# Nanobody mutations against a bacterial ASCH domain-containing protein

Target, an ASCH domain-containing protein: MIALSIRQPWAWLILNAGKDIENRDWKTPYRGPCLIHASKSATKQDYQDAIDFINCRLDHPIIEVPPIDQFDRGGIVGMVDIVGCTDTSDSPWFVGDYGFVLRNPKPLPFTPYKGRLGFFNVPEIKP

Starting nanobody, numbered sequentially along the chain: QVQLQESGGGLVQAGGSLRLSCAASGRTFRIYLMGWFRQAPGKEREFVAAIDLRDGSTNYADSVKGRFTISRDNAKNTVYLQMNSLKPEDTAVYYCAAPGMKSSSGVKFYWGQGTQVTVSS

Folding the sequences together gives this model.
Amino acid sequence: MIALSIRQPWAWLILNAGKDIENRDWKTPYRGPCLIHASKSATKQDYQDAIDFINCRLDHPIIEVPPIDQFDRGGIVGMVDIVGCTDTSDSPWFVGDYGFVLRNPKPLPFTPYKGRLGFFNVPEIKP
Amino acid sequence: QVQLQESGGGLVQAGGSLRLSCAASGRTFRIYLMGWFRQAPGKEREFVAAIDLRDGSTNYADSVKGRFTISRDNAKNTVYLQMNSLKPEDTAVYYCAAPGMKSSSGVKFYWGQGTQVTVSS
């Protein structure tokens, strides 16, 4: 199955908090199921930027993001359907040049897996 | 890239008012949200106010509600923070901020250099 690597806590926000846009500086024609791979790297700054974004965008305390040390990293954490790719959106989550439009988030049991840049294939997990 | 420039800071007596401005330049056509944060000496940076540039909706920290007002001028790519009924605890460096895309994934904030606000009793 096709996968995309996403840094925490942004992968968690997709699966648990209704984040319906994945921001990228490249566009894709791909439509269909996509595994969410949580990147191995995570920094305190990445976490703080997400908290600052939520405070700017959404009323506190609508979203309770777990502490930085409670996220799975370096593996598959869930899946979504990619249903679009847009360069304009009213979604509060859209900030990139392009946004992949996400639907049907589904958490999966954590499976350690090496990530790659862009879309990559995880043949061990079938559609 | 986006660049942010604050202005309007200074020294004011308690109960007074100041108006901060933040002008955005560069790749501003994709900025949908701008806001203000502040950092007092020895404290962590904290959220103050934000405005959605698309629909004008606002969000405020509890400590400034009713005293501060954020507004926008989209034609100038500028947001304003009107600060009324200032208190000594409002003394801080005020930073303009706008979220943008991080190159590999996620959100990264663009930050201005900051403007000092000092409220004397």

All structures here are computed, and every change in binding is a prediction rather than a measurement.

## The CDR3 loop and its CDR2 neighbours

The first step is p.Ser105Arg, in the binder's CDR3, and binding probably persists unchanged. Serine only brushes the target around Arg7. Arginine lies against that residue but brings two positive charges together, and binder Ser104 loses its hydrogen bond to it. These effects may cancel, and the starting design remains the incumbent.

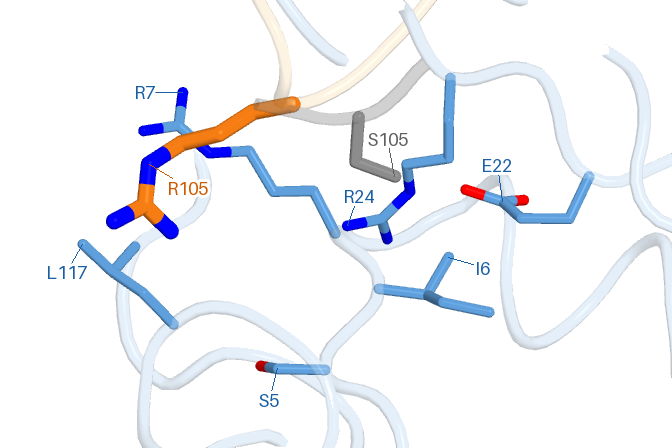
The p.Ser105Arg site near target Arg7, Glu22 and Arg24, with the old side chain in gray, the new one in orange and target residues in blue. Only one of the repeated predictions is pictured each time, with dashes for its possible hydrogen bonds; the text counts only contacts that most of the models share.

With p.Asn59Ser in CDR2 and p.Ser104Arg in CDR3 in place, predicted binding stays about level. The shorter Ser59 gives up hydrogen bonds to the backbone of target Asn55 and Leu58. Position 104 trades its hydrogen bond to target Arg7 for contact with Leu117. Neither mutation is kept.

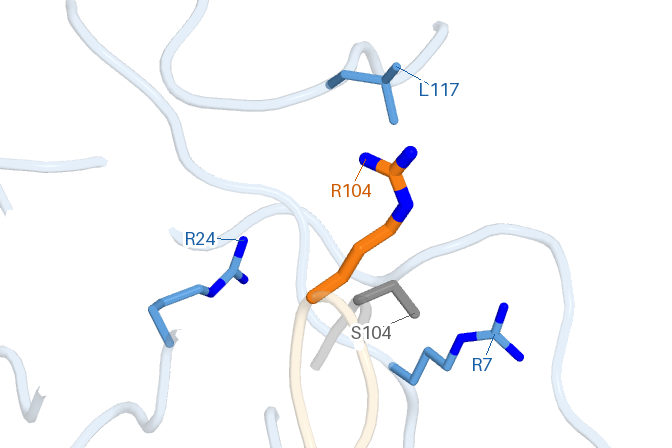
The p.Ser104Arg site with target Arg7, Arg24 and Leu117.

When it comes to p.Gly100Tyr in CDR3, modelled binding gets better, and this design becomes the incumbent. Glycine grazes target Val95 and tyrosine has no stable partner, so direct contacts do not explain the gain. Elsewhere, binder Lys108 forms salt bridges with target Asp46 and Asp49, while binder Arg30 loses two backbone hydrogen bonds and Tyr32 leaves target Phe94. Replacing a flexible glycine may settle the loop in a more useful shape.

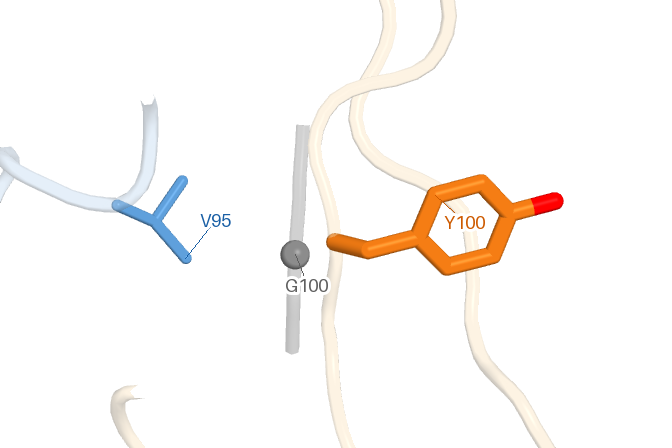
The p.Gly100Tyr site beside target Val95.

For the variant with p.Arg54Ile in CDR2 and p.Phe109Gly in CDR3, binding probably deteriorates sharply. In the incumbent, Arg54 rests on target Phe94 and hydrogen-bonds to its backbone, while Phe109 covers Asp49, Asp52, Phe53 and Cys56 on a target helix. Isoleucine cannot make that side-chain bond, and glycine has nothing to cover the helix with. The rejected variant has no reliable pose, so its contacts are unknown.

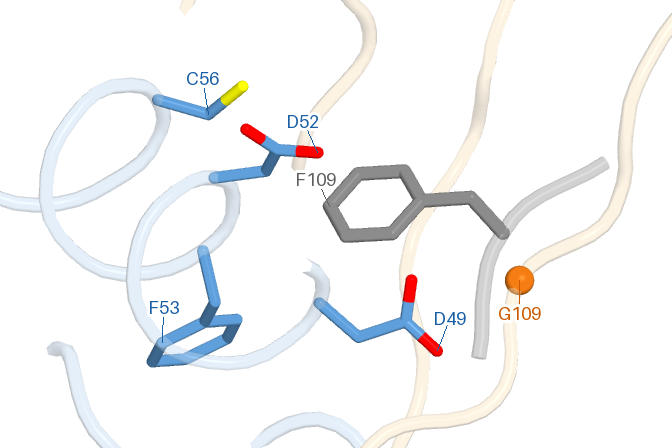
The p.Phe109Gly site with target Asp49, Asp52, Phe53 and Cys56.

With p.Lys102Arg in place, computed binding holds about level. Neither the incumbent's lysine nor the arginine keeps a lasting contact with the target, and the swap preserves the charge of this CDR3 position. Lysine stays.

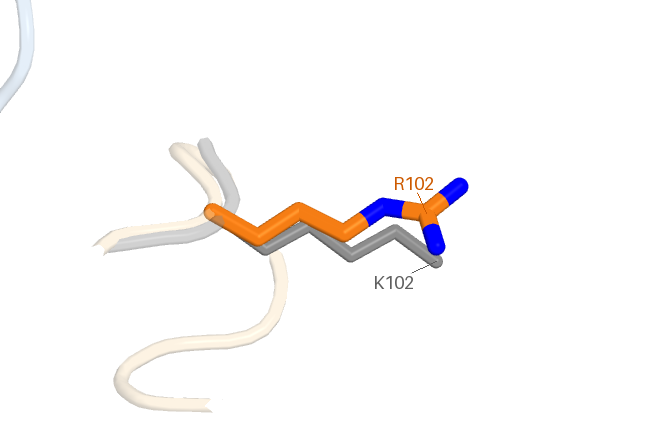
The p.Lys102Arg site, with no target residue close enough to be drawn.

## The target helix and the patch around Arg7

As for p.Asn59Thr with p.Phe109Val, predicted binding gets much worse. Threonine loses the asparagine's backbone hydrogen bonds, and valine only skims target Asp52 and Phe53. Binder Phe37 also loses contact with target Asp52, and several salt bridges rearrange. Similar losses at position 59 are tolerated in the Ser59 variant, which points tentatively to the missing ring at 109. The incumbent stands.

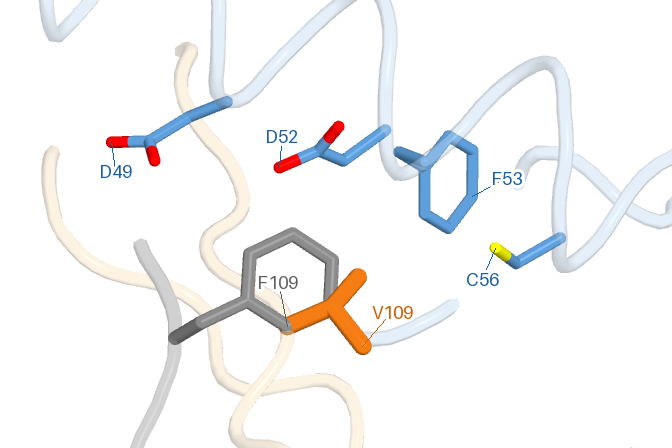
The p.Phe109Val site with target Asp49, Asp52, Phe53 and Cys56.

For the p.Arg54Glu and p.Phe109Lys variant, binding probably deteriorates severely. One mutation reverses the charge beside target Phe94, and the other replaces the ring on the helix with a flexible, charged chain. Lysine might seem suited to the helix's aspartates, but it is a poor substitute against target Phe53 and Cys56. No trustworthy pose emerges to separate the two effects, and both mutations are dropped.

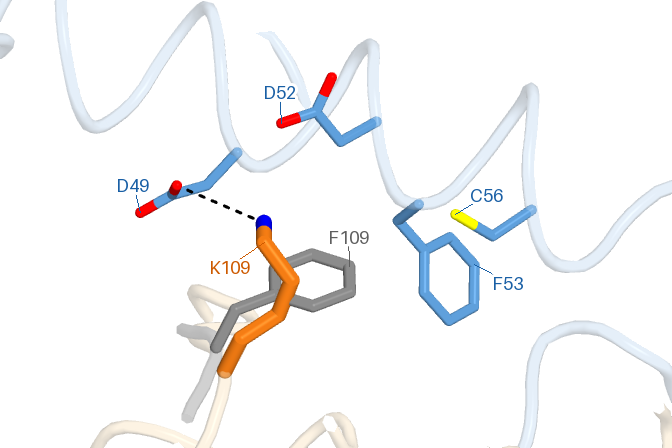
The p.Phe109Lys site with target Asp49, Asp52, Phe53 and Cys56.

With p.Ser105Tyr in place, modelled binding stays roughly level. Serine makes only glancing contact with target Arg7 and Trp10, whereas tyrosine lies against Arg7. Aromatic rings often pair well with arginine, but this contact brings no evident benefit, and serine is retained.

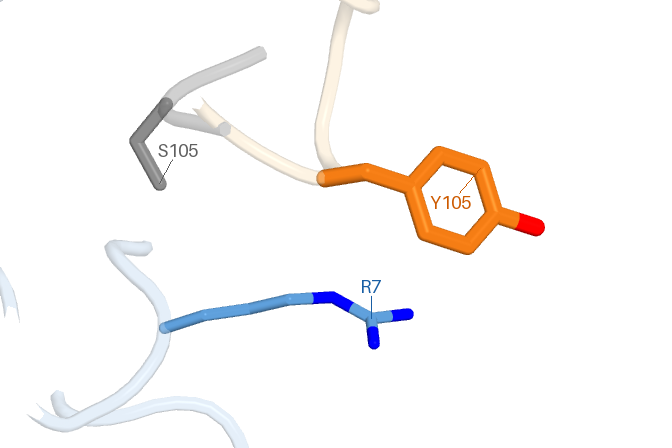
The p.Ser105Tyr site beside target Arg7, with the old binder laid onto the new pose.

Turning to p.Val107Ile in CDR3, predicted binding stays about where it was. Valine already sits against target Trp10 and Phe53. Isoleucine keeps both, and with one more carbon it also reaches target Val95. The chemistry suits this hydrophobic patch, but the mutation alone does not displace the incumbent.

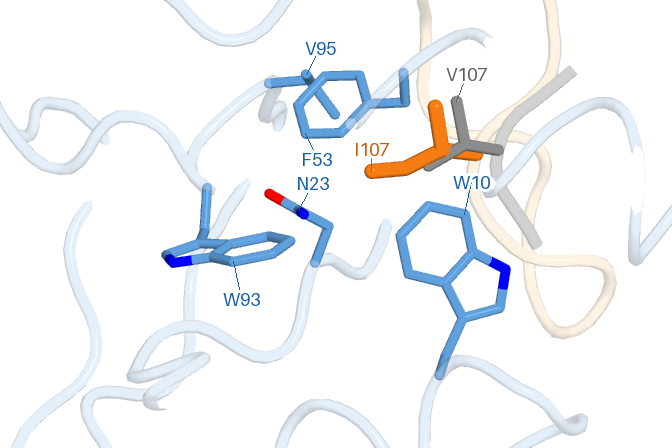
The p.Val107Ile site with target Trp10, Asn23, Phe53, Trp93 and Val95.

For the p.Ser104Phe and p.Phe109Tyr variant, binding probably deteriorates a great deal. Position 104 moves its backbone hydrogen bond from target Arg24 to Arg7 and gains contact with Leu117. Tyr109 keeps target Asp52 and Phe53 and hydrogen-bonds to the latter's backbone, but loses Asp49 and Cys56. The added hydroxyl may push the ring out of its seat, although Phe104 could share the blame. Neither is adopted.

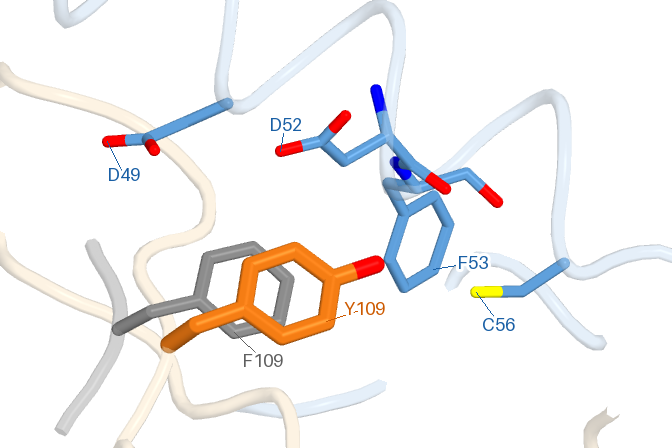
The p.Phe109Tyr site with target Asp49, Asp52, Phe53 and Cys56.

## CDR1 and the CDR3 contacts

With p.Tyr32His in CDR1 and p.Phe109Gln in place, computed binding falls steeply. Tyr32 rests on target Val95, while the smaller histidine only grazes that loop. Polar Gln109 retains just target Asp52 from the phenylalanine's helix contacts. Binder Met101 picks up target Asp25 and binder Trp111 picks up target Asp52, apparently without making up the loss. The incumbent is unchanged.

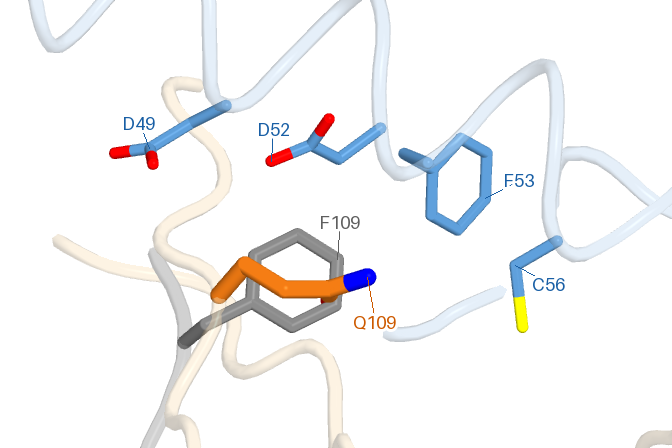
The p.Phe109Gln site with target Asp49, Asp52, Phe53 and Cys56.

When it comes to p.Leu33Ile in CDR1, predicted binding remains much as it was. Leucine touches target Cys56 and Arg57, and isoleucine, which branches closer to the backbone, keeps only Arg57. Binder Ser104 gains a backbone hydrogen bond to target Arg7. The Cys56 contact looks dispensable at this position, but leucine stays in the incumbent.

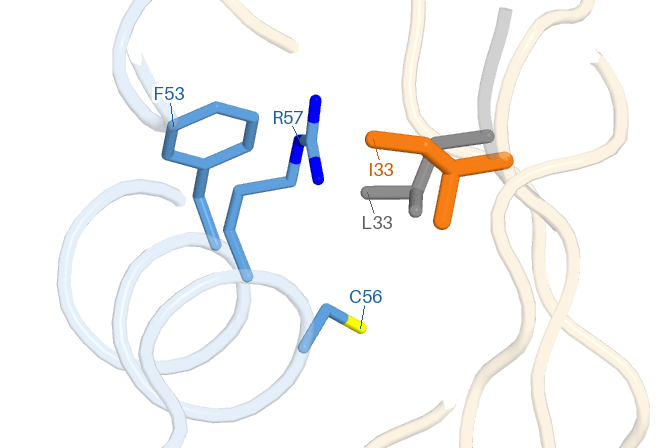
The p.Leu33Ile site with target Phe53, Cys56 and Arg57.

For the p.Ser105Gly variant, binding probably persists unchanged. The position's faint contacts shift from target Arg7 and Trp10 to Glu22, Asn23 and Arg24. Binder Lys102 takes over the salt bridge to target Asp46 from Lys108, but also nears the like-charged Arg7. Glycine is not kept, and with arginine and tyrosine also neutral, side-chain size seems to matter little here.

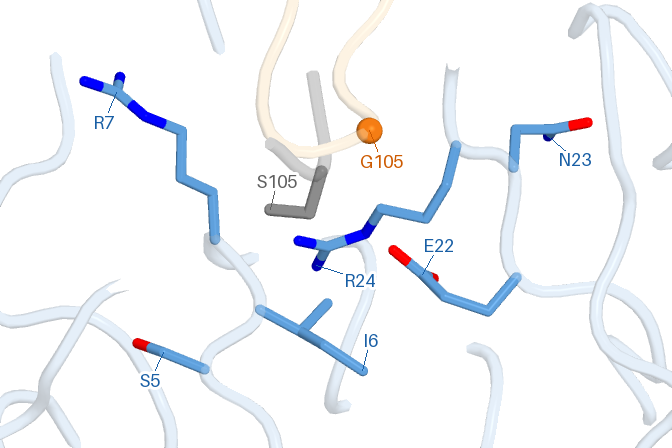
The p.Ser105Gly site with target Arg7, Glu22, Asn23 and Arg24.

With p.Ser104Glu in place, modelled binding stays about level. The backbone hydrogen bond moves from target Arg24 to Arg7, and glutamate contacts Leu117 without forming a salt bridge to either arginine. Phe104 makes the same contacts, which suggests, without proving it, that Tyr109 is the costly half of that earlier pair. Serine remains.

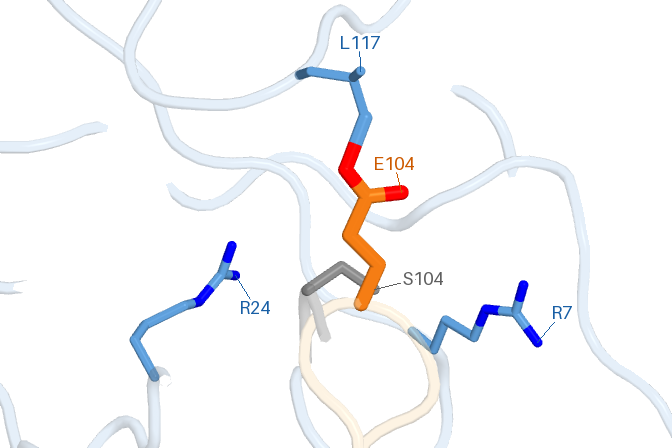
The p.Ser104Glu site with target Arg7, Arg24 and Leu117.

As for p.Met101Leu with p.Val107Ile, both in CDR3, predicted binding gets better, and the pair enters the incumbent. Leucine keeps methionine's contacts with target Asn23, Arg24 and Gly96 and adds Asp25, while isoleucine again reaches target Val95. Since Ile107 alone is neutral, the gain appears to need Leu101, either by itself or in combination. Its branched, less flexible side chain may fit this surface more snugly.

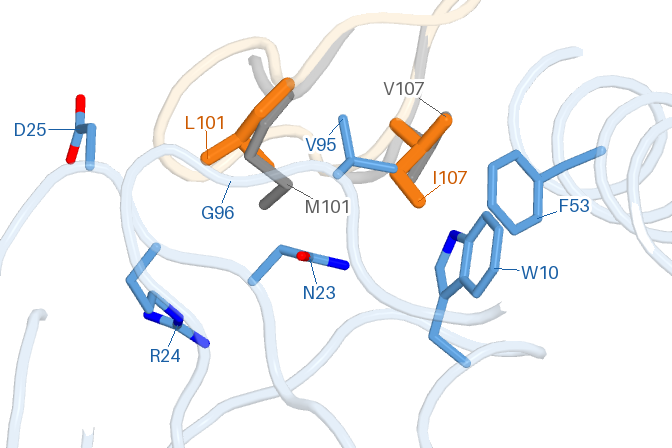
The p.Met101Leu and p.Val107Ile sites with target Trp10, Asn23, Arg24, Asp25, Phe53, Val95 and Gly96.

For the p.Tyr32Val and p.Leu33Val variant, binding probably improves, and both CDR1 mutations are carried forward. Val32 gives up the tyrosine's packing on target Val95 and only brushes Arg57, Phe94 and Val95. Val33 keeps target Arg57 and loses Cys56. These thinner contacts do not explain the gain. Smaller side chains might let the neighbouring loops seat better, but neither valine is tested alone.

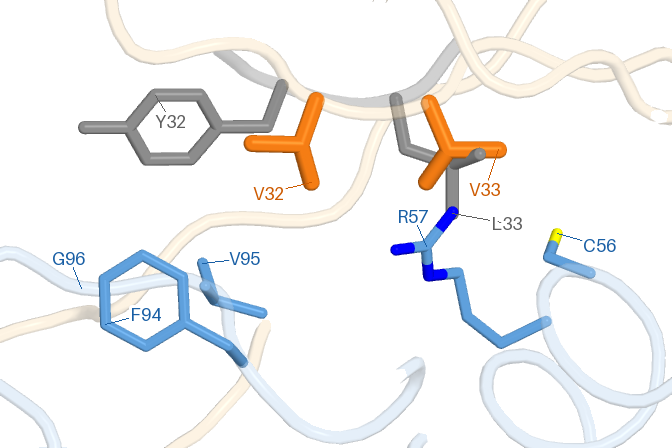
The p.Tyr32Val and p.Leu33Val sites with target Cys56, Arg57, Phe94, Val95 and Gly96.

## The whole interface

The best design overall combines p.Tyr32Val, p.Leu33Val, p.Gly100Tyr, p.Met101Leu and p.Val107Ile. It is predicted to bind far better than the starting nanobody, and its interface is modelled with confidence.

Its sequence is: QVQLQESGGGLVQAGGSLRLSCAASGRTFRIVVMGWFRQAPGKEREFVAAIDLRDGSTNYADSVKGRFTISRDNAKNTVYLQMNSLKPEDTAVYYCAAPYLKSSSGIKFYWGQGTQVTVSS

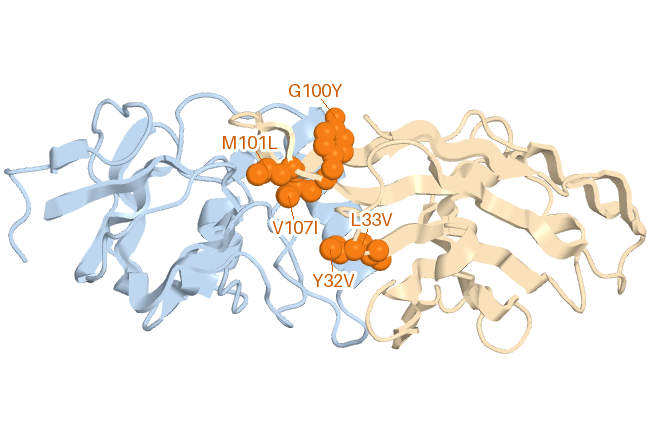
The whole final complex, with the target in pale blue, the binder in pale orange and the side chains that differ from the start as orange spheres.

The predictions favor a binder that covers the target helix from Asp49 to Cys56 with nonpolar side chains. Phenylalanine at binder position 109 looks central: every variant replacing it fares far worse, although each carries a second mutation. Binder Phe37, Phe47, Ala50 and Pro99 complete the cover. Nearby, the models favor branched hydrophobic residues, with Ile107 against target Trp10, Phe53 and Val95, and Leu101 along target Asn23 to Asp25.

Complementary charges surround this core. Binder Lys108 pairs with target Asp46 and Asp49, binder Arg30 with target Asp97, and binder Asp52 with target Arg57. The predictions also favor tyrosine over glycine at binder position 100 and the valine pair at 32 and 33, for reasons that direct contacts leave open.

The substitutions tried at binder positions 102, 104 and 105 offer no predicted gain. The main thing to avoid is replacing Phe109 with a small, polar or charged residue, or even tyrosine. Replacing Arg54 also calls for caution, since it is tested only alongside the loss of that ring.